Researcher: The target is a barstar (barnase inhibitor) domain-containing protein from Lactiplantibacillus, possibly just one domain of it: MKKNTISYVDKVELVSLKERLNDLNYFVVTIPGKKICTFRQYLNFMGKKFKMPDYAGFAAYSDWMTDLSWIPNQKIAVIINEYGRFMNKKPKLKSLIMDSFEDDILPFWEKDVVQFMVGGKPRIFEVYIVK

The starting antibody Fv, numbered sequentially along each chain, is: VH: EVQLVESGGGLVQPGGSLRLSCAASGFTDDYDYMHWVRQSPGKGLEWVARIDPDNGKTRYADSVKGRFTISADTSKNTAYLQMNSLRAEDTAIYYCSRTSGRGNGFFAYWGQGTLVTVSS VL: DIQMTQSPILLSASVGDRVTITCRASQDILNQLAWYQQRTNGSPRLLIYSASTLQSGVPSRFSGSRSGTDFTLTISSLQPEDEADYYCQQYFIVPSTFGAGTKVEIK

A model of the two together, with the target as the first chain:
Amino acid sequence: MKKNTISYVDKVELVSLKERLNDLNYFVVTIPGKKICTFRQYLNFMGKKFKMPDYAGFAAYSDWMTDLSWIPNQKIAVIINEYGRFMNKKPKLKSLIMDSFEDDILPFWEKDVVQFMVGGKPRIFEVYIVK
Amino acid sequence: EVQLVESGGGLVQPGGSLRLSCAASGFTDDYDYMHWVRQSPGKGLEWVARIDPDNGKTRYADSVKGRFTISADTSKNTAYLQMNSLRAEDTAIYYCSRTSGRGNGFFAYWGQGTLVTVSS
Amino acid sequence: DIQMTQSPILLSASVGDRVTITCRASQDILNQLAWYQQRTNGSPRLLIYSASTLQSGVPSRFSGSRSGTDFTLTISSLQPEDEADYYCQQYFIVPSTFGAGTKVEIK
């Protein structure tokens, strides 16, 4: 059973969710989905928020999302606000982003990190979708 | 001034093992990945594996997962490819390669290649 | 995996000709495409990255362009030393994948 998951959260629950994540020392990134319309905007936003050394392309982004050695938090959360507006005119690229969380990033931090990274330890990594 | 030199290729029977080496010199950037890319008449150019020498993180092509292991010795500026359970379709020229920066996925530097032949 | 369909397979041209090689990606890869040259008995050599950026030391007769998922390598005036195989590569998604190549021959 997977521990790192993508979950749906109602907008009315968002304030209490953010409070809980803060109290539990999560590193939290909140994506303003309505403002992220292009893949370049997504990479720039995530690169800045995750403090990535570079974020020129998707391969760099993917590699850094499975490194995060400069972020000490054991628990990480990504919240996607206004999900219906997030990349809504680029559905294939939106699916690529979400598939990357589901099939690459979340499983890596749940378990694969132990096999593929020297000294790697699992982290809690959660993604929350807000309508 | 920048060089990549592969070694360790040769003839091997199916099911056998071989270890390739890639010695790097003249590089000033500690952040570049070391890659293996192979070239065969049947499949052309095919990316095989990469390693981040700083943290040991690896990635493999599906065709070699579980059979090949990439490693690095940063004190020698050398990457290795341990190839086990070799198959005829692994016959190729094996190049080591580096990008011009960690976030780049294109190969700015190539060695001369080393031939691996897997044949009965 | 992303398929890279390269055309033509073989191109025969005279010195001084304008040569065009195309590569089509099976899905959107943004500008994450590189072009390589491989002469007989040689290793691949990077010509172009990010679809249109010329690598240092590559002659200015080489150029690259992108239209959607179609990518073009152009040699504005073919020289004898340009006789080689040419490959495109997408590096948008792991695993990185290459086109099957275009052989350029001098008549």
């Amino acid at each position: 059973m997977k521990k790192n998951t993508i979950s749906y959260v109602d907008k009315v629950e968002l304030v209490s969710l953010k409070e809980r994540l803060n109290d539990l020392n999560y590193f939290v990134v909140t994506i303003p989905g309505k403002k992220i319309c292009t893949f370049r905007q997504y990479l720039n936003f995530m690169g800045k928020k995750f403090k990535m050394p570079d974020y020129a392309g998707f391969a760099a982004y993917s590699d850094w999302m499975t490194d995060l050695s400069w972020i000490p938090n054991q628990k990480i959360a990504v919240i996607i606000n206004e999900y219906g507006r997030f990349m809504n005119k680029k559905p294939k690229l939106k699916s690529l982003i979400m598939d990357s969380f589901e099939d690459d990033i979340l499983p890596f931090w749940e378990k694969d990190v132990v096999q593929f990274m020297v000294g790697g330890k699992p982290r809690i990594f959660e993604v929350y979708i807000v309508k | 001034e920048v060089q990549l030199v592969e070694s360790g290729g040769g003839l091997v029977q199916p099911g056998g093992s071989l270890r390739l080496s890639c010695a790097a010199s003249g590089f000033t950037d500690d952040y570049d990945y070391m890659h293996w890319v192979r070239q065969s008449p049947g499949k052309g150019l095919e990316w095989v594996a990469r390693i981040d020498p700083d943290n040991g993180k690896t990635r493999y092509a599906d065709s070699v997962k579980g059979r090949f292991t990439i490693s690095a010795d940063t004190s020698k500026n050398t990457a290795y490819l341990q190839m086990n359970s070799l198959r005829a379709e692994d016959t190729a020229i094996y190049y080591c390669s580096r990008t011009s920066g960690r976030g780049n996925g294109f190969f700015a530097y190539w060695g001369q290649g080393t031939l691996v032949t897997v044949s009965s | 995996d992303i398929q890279m369909t390269q055309s033509p397979i073989l191109l025969s041209a005279s010195v001084g000709d304008r040569v065009t090689i195309t590569c089509r990606a099976s899905q959107d890869i943004l500008n994450q495409l590189a072009w390589y040259q491989q002469r007989t008995n040689g290793s691949p050599r990077l010509l172009i990255y990010s679809a249109s950026t010329l690598q240092s030391g590559v002659p200015s007769r080489f150029s690259g362009s992108r239209s959607g998922t179609d990518f073009t390598l152009t040699i504005s005036s073919l020289q004898p030393e340009d006789e080689a195989d040419y490959y495109c590569q997408q590096y948008f998604i792991v695993p990185s994948t290459f086109g099957a190549g275009t052989k350029v021959e001098i008549k």

Where does it sit?

Modeller: All structures and outcomes here are predictions, not measurements. VH Y33, R50, K57 and R102 gather around an acidic target helix bearing D63, W64, T66 and D67, while VH N55 and T58 meet target residues 116 to 118. VL L30, F92 and I93 cover a hydrophobic patch of target F39, F58 and L96. Each trial modifies the best design so far, the template.

Researcher: What do VH N55Y with VL D28N and F92W do to target engagement?

Modeller: Probably much weaker engagement. VH N55 lies against target M117, VL D28 grazes L93, and VL F92 rests on F39, F58 and L96. The variant has no reliable pose, so crowding by the larger rings is only a guess.

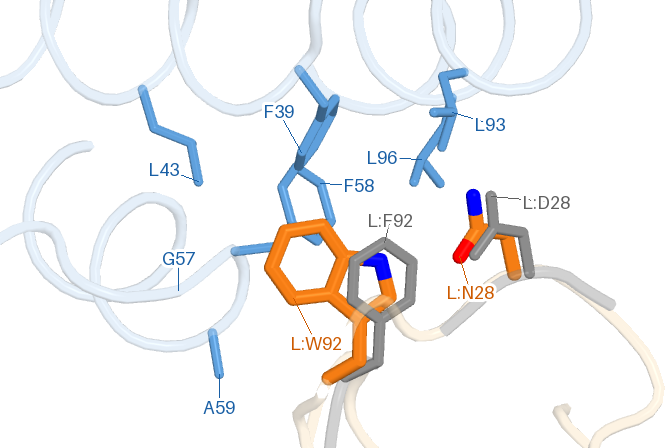
VL F92W and D28N, overlaid on the template's pose near target F39, F58, L93 and L96, with old side chains gray, new ones orange and target residues blue. Throughout, dashed lines are the polar contacts of just the one model drawn; a bond that most other predictions lack is treated as absent in the text.

Researcher: Are VH M34I and G101R likely to reinforce the interaction?

Modeller: Yes, likely reinforced, and this becomes the template. Neither position has a steady contact beforehand; afterwards only R101, in CDR-H3, brushes target D54. Extra positive charge may suit this acidic surface, but VH K57 and R102 lose their salt bridges to D63, so the contacts hardly explain the gain.

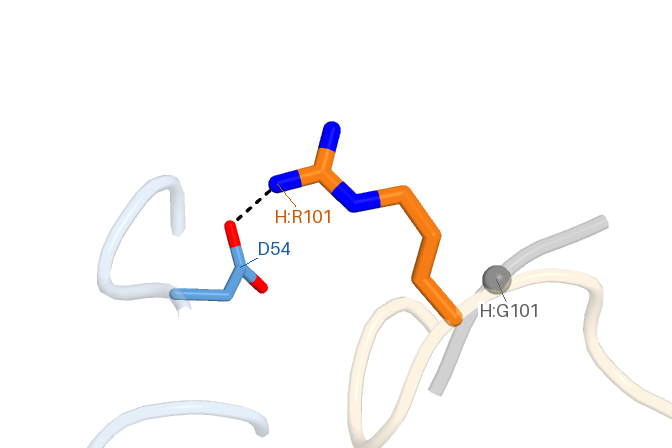
VH G101R beside target D54.

Researcher: Can VH N55F with VL D28H and F92R out-bind the template?

Modeller: No, it is predicted to fall far short, with no dependable pose. The same three positions change as in the first trial. Arginine at VL 92 would bring charge into a hydrophobic patch, a plausible cost, though not separable from the others.

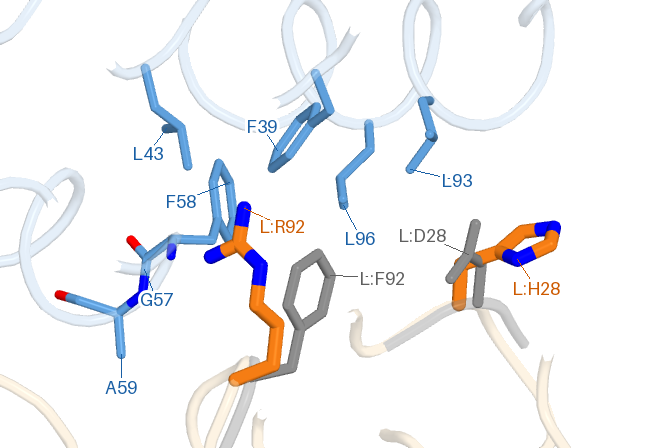
VL F92R and D28H, overlaid on the template's pose near target F39, F58, L93 and L96.

Researcher: How do VH Y33F, K57N and R102I affect binding strength?

Modeller: Predicted strength drops sharply, and the placement becomes uncertain. In the template, Y33 leans on target D63, K57 hydrogen-bonds to T66 and the helix backbone, and R102 lies on W64 while pairing with D67. Removing two positive charges beside the acidic helix may be too much for this template.

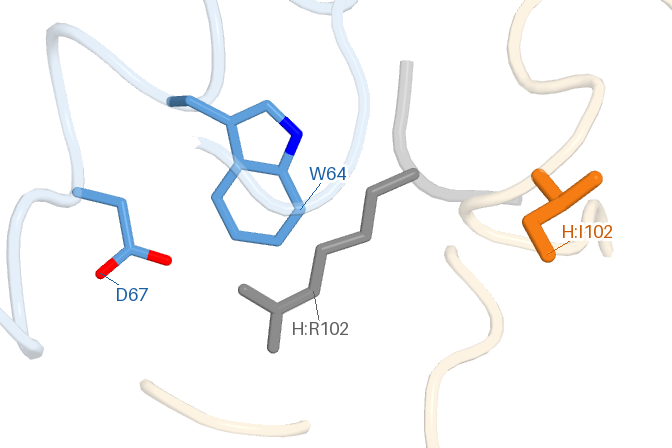
VH R102I, overlaid on the template's pose near target W64 and D67.

Researcher: Would VH Y33L and VL L30P leave binding unaffected?

Modeller: No, modelled binding would fall steeply, without a trustworthy pose. VH 33 gives up the ring against target D63, and proline could distort CDR-L1 where VL L30 meets F39. Either might be responsible.

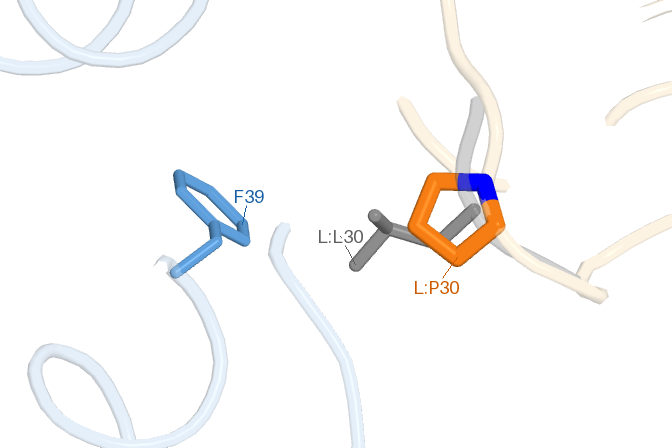
VL L30P beside target F39.

Researcher: Would VH Y33F and G105R with VL S96T make binding worse or better?

Modeller: Better, by prediction, and all three carry forward. VH F33 still leans on target D63, so the hydroxyl seems dispensable. Where glycine has no steady contact, VH R105 lies against A60 and forms a salt bridge with D63, an appealing but unisolated explanation. VL 96 stays off the target. Elsewhere, VH N55 gains a hydrogen bond to D67, and VL D28 settles against L93.

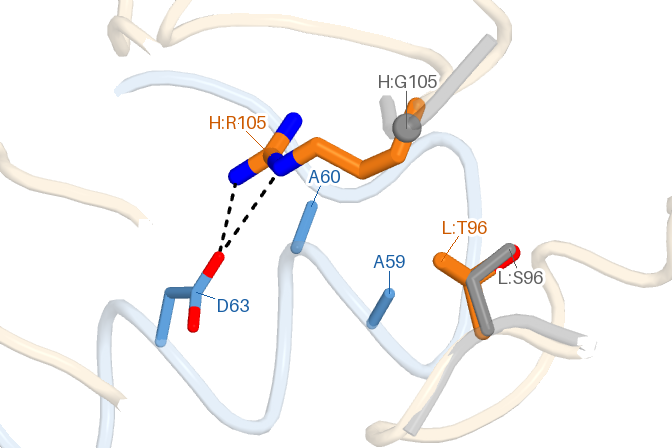
VH G105R and VL S96T near target A59, A60 and D63.

Researcher: What follows for engagement from VH G56P and R101Y with VL F92L?

Modeller: Probably a large loss, with no settled pose. In this template VH R101 lies on target W64 and pairs with D67, and tyrosine cannot supply that charge. Proline restricts CDR-H2 near target F116 and V118, while leucine offers the hydrophobic patch less surface.

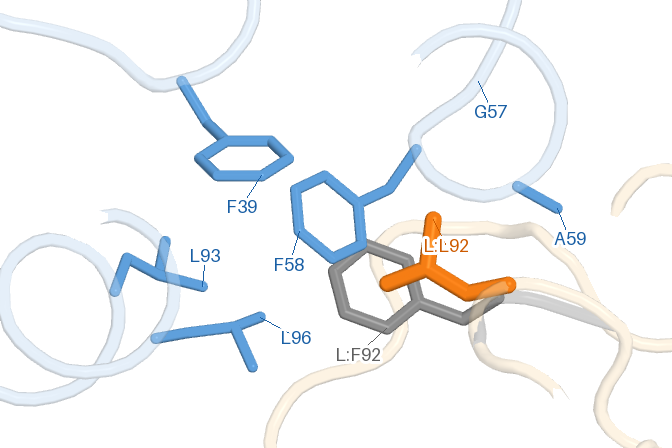
VL F92L, overlaid on the template's pose near target F39, F58 and L96.

Researcher: Should VH R101K with VL D28L and F92P strengthen the interaction?

Modeller: No, it is likely badly undermined, and no convincing pose emerges. Lysine keeps the charge at VH 101, and leucine could suit target L93. Proline, however, removes the ring at VL 92 and could disturb its backbone hydrogen bond with target A59.

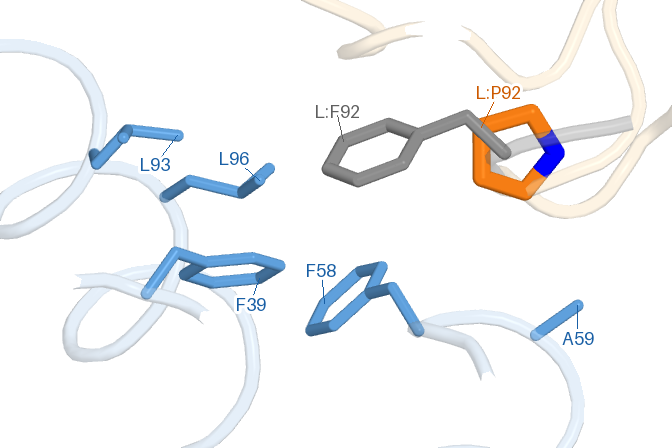
VL F92P near target F39, F58, A59 and L96.

Researcher: Can VH N55S, R101Y and R105G beat the template?

Modeller: No, the prediction falls far below it, with the pose unresolved. All three original side chains contact the target's aspartates: N55 and R101 at D67, R105 at D63. Their joint loss plausibly leaves the helix poorly held.

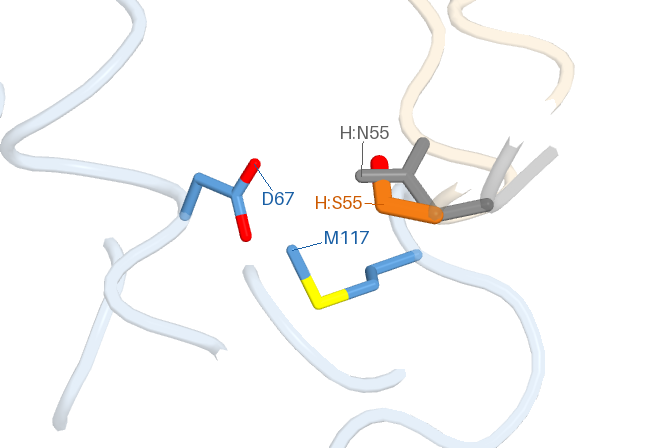
VH N55S near target D67 and M117.

Researcher: What is the impact of VL L30F and F92I on binding strength?

Modeller: A large predicted decrease. F30 keeps target F39 and adds L93, which VL D28 loses. I92 retains F58 and the backbone bond to A59 but no longer reaches F39 or L96, suggesting that the patch needs the ring's span.

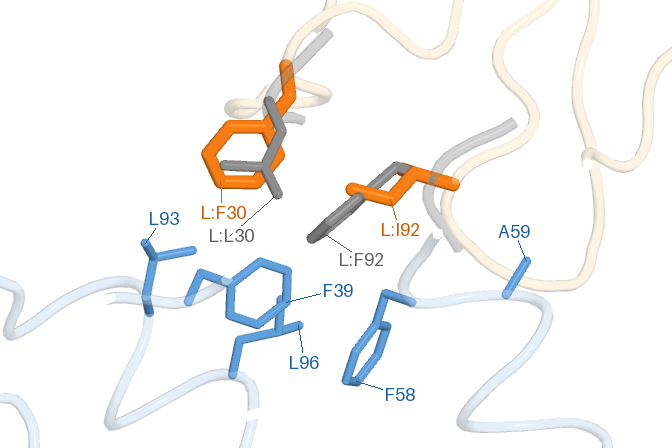
VL F92I and L30F near target F39, F58, L93 and L96.

Researcher: Is binding indifferent to VH G103I and VL F92H?

Modeller: No, it is expected to drop heavily, with no credible pose. The VH G103 backbone hydrogen-bonds to target D54, and branched isoleucine might strain that part of the loop. Histidine keeps a ring at VL 92, but a smaller, polar one.

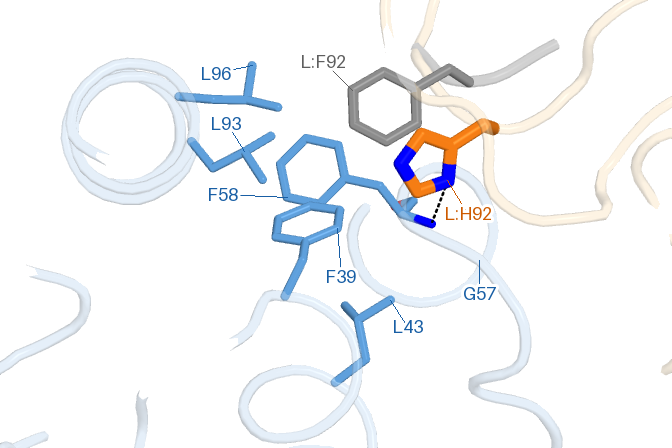
VL F92H near target F39, F58 and L96.

Researcher: Would VH R50D, G56F and K57M hurt or help?

Modeller: They are predicted to hurt greatly, leaving the pose in doubt. R50D turns a salt bridge with target D63 into likely repulsion. Methionine cannot replace K57's side-chain hydrogen bonding at T66, and F56 adds bulk beside F116 and V118.

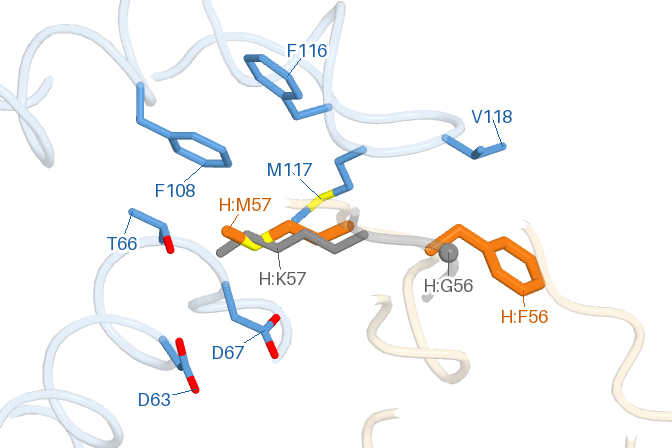
VH K57M and G56F near target T66, F116 and V118.

Researcher: What engagement do you expect with VH R102D and VL L30Y?

Modeller: Probably far weaker, with no firm pose. VH R102 now lies against target P53 and D54, so aspartate would face a like charge. Tyrosine also brings a hydroxyl toward F39, and the two effects cannot be separated.

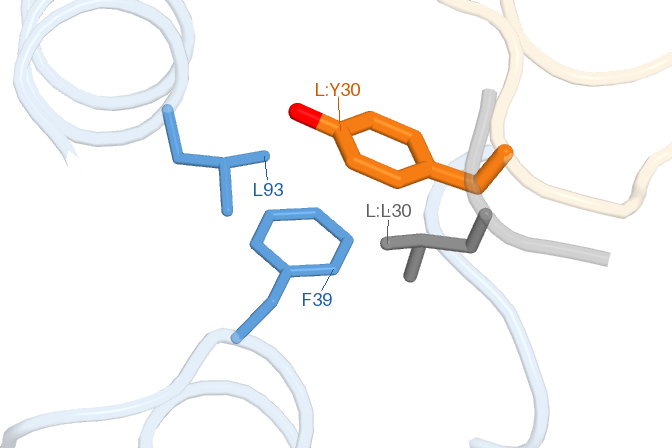
VL L30Y near target F39 and L93.

Researcher: Are VH Y31N and R102L with VL L30F likely to reinforce binding?

Modeller: Yes, likely reinforced, giving a new template. VH L102 drops arginine's hydrogen bond to the target P53 backbone but still lies against P53 and D54, so positive charge seems unnecessary here. VL F30 again spans F39 and L93 as VL D28 withdraws, which points to F92I as the earlier pairing's problem. VH 31 has no steady contact either way.

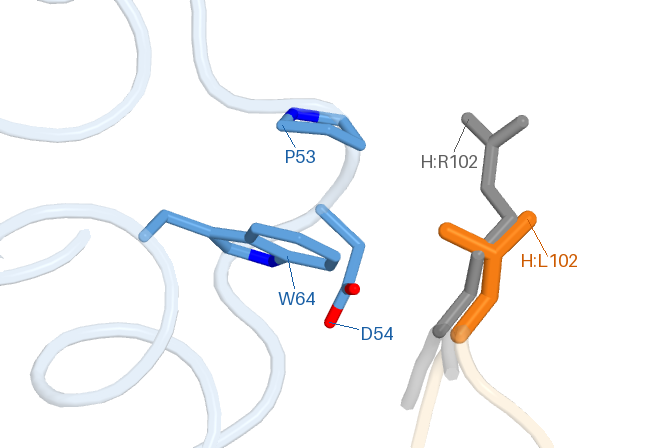
VH R102L near target P53, D54 and W64.

Researcher: Can VH K57N with VL Q32D outdo that template?

Modeller: Yes, it is predicted to, and both stay. VH N57 keeps a hydrogen bond to the target T66 backbone and contact with M117, giving up the lysine's other contacts, including F108. VH F33 gains W64 and VH K65 gains F116, while VL 32 still only skims G57. K57N also features in an earlier large loss, so its companions or the template evidently matter.

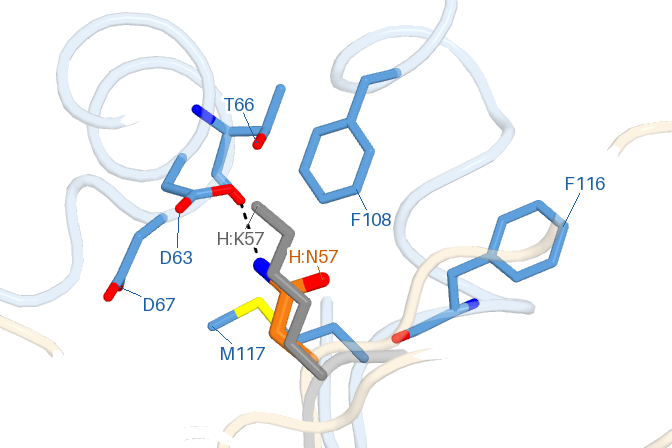
VH K57N near target T66, F108, F116 and M117.

Researcher: How does binding strength respond to VH D29I and VL I93S?

Modeller: It increases in the prediction, and both are kept. VL S93 only grazes target F58, where isoleucine covers F58 and L96, and VH N57 loses M117, but VL V94 now meets A59. VH 29 has no steady contact before or after. Shedding a negative charge might help, though the contacts leave the gain largely unexplained.

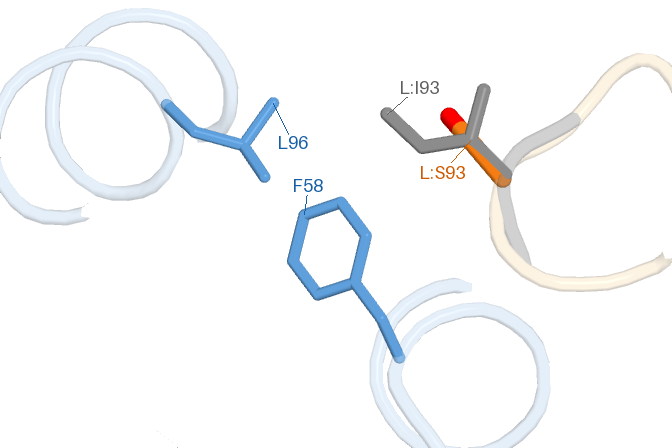
VL I93S near target F58 and L96.

Researcher: Would VH N104G and F106Y leave binding unaffected?

Modeller: Yes, essentially unaffected in the prediction, so the template stands. VH 104 loses only a glancing touch on target A56, and VH 106 has no steady contact with either ring.

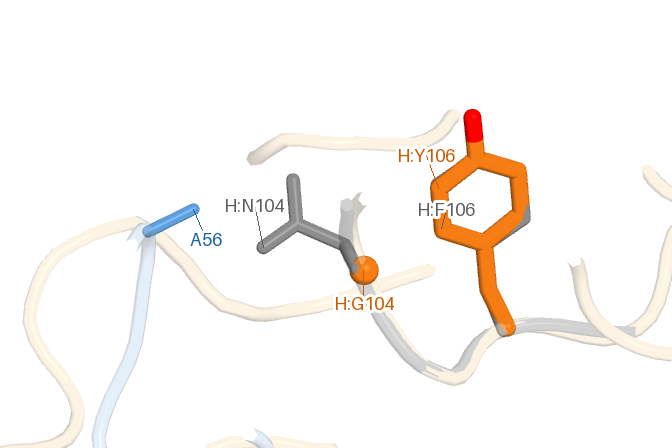
VH N104G and F106Y near target A56.

Researcher: Which design comes out best overall?

Modeller: The template that adds VH D29I and VL I93S. Its predicted binding is far better than the start's, with a confidently modelled interface: VH: EVQLVESGGGLVQPGGSLRLSCAASGFTIDNDFIHWVRQSPGKGLEWVARIDPDNGNTRYADSVKGRFTISADTSKNTAYLQMNSLRAEDTAIYYCSRTSRLGNRFFAYWGQGTLVTVSS VL: DIQMTQSPILLSASVGDRVTITCRASQDIFNDLAWYQQRTNGSPRLLIYSASTLQSGVPSRFSGSRSGTDFTLTISSLQPEDEADYYCQQYFSVPTTFGAGTKVEIK

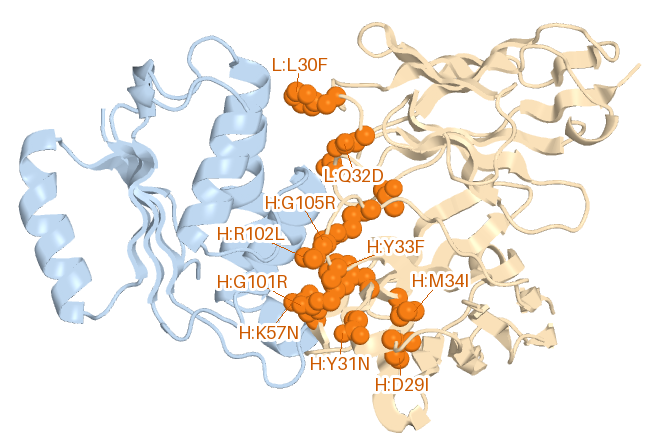
The final complex, target pale blue and binder pale orange, with side chains that differ from the start as orange spheres.

Researcher: So what does this target want from a binder?

Modeller: The predictions favor arginines around its acidic helix: VH R50, R59 and R105 pair with target D63, and R59 also with D104. VH F33 and R101 cover W64, while the polar VH N55 and N57 hydrogen-bond to D67 and the T66 backbone. At the edges, VH T58, Y60 and K65 hold target F116, and VH L102 and G103 meet the P53 and D54 loop.

On the hydrophobic patch they favor phenylalanine at VL 30 and especially VL 92. Every variant replacing F92 fares far worse, though always alongside other changes. With the same caveat, they argue against aspartate at VH 50 or 102, proline in the contacting loops, and bulky replacements for VH N55, G56 or G103.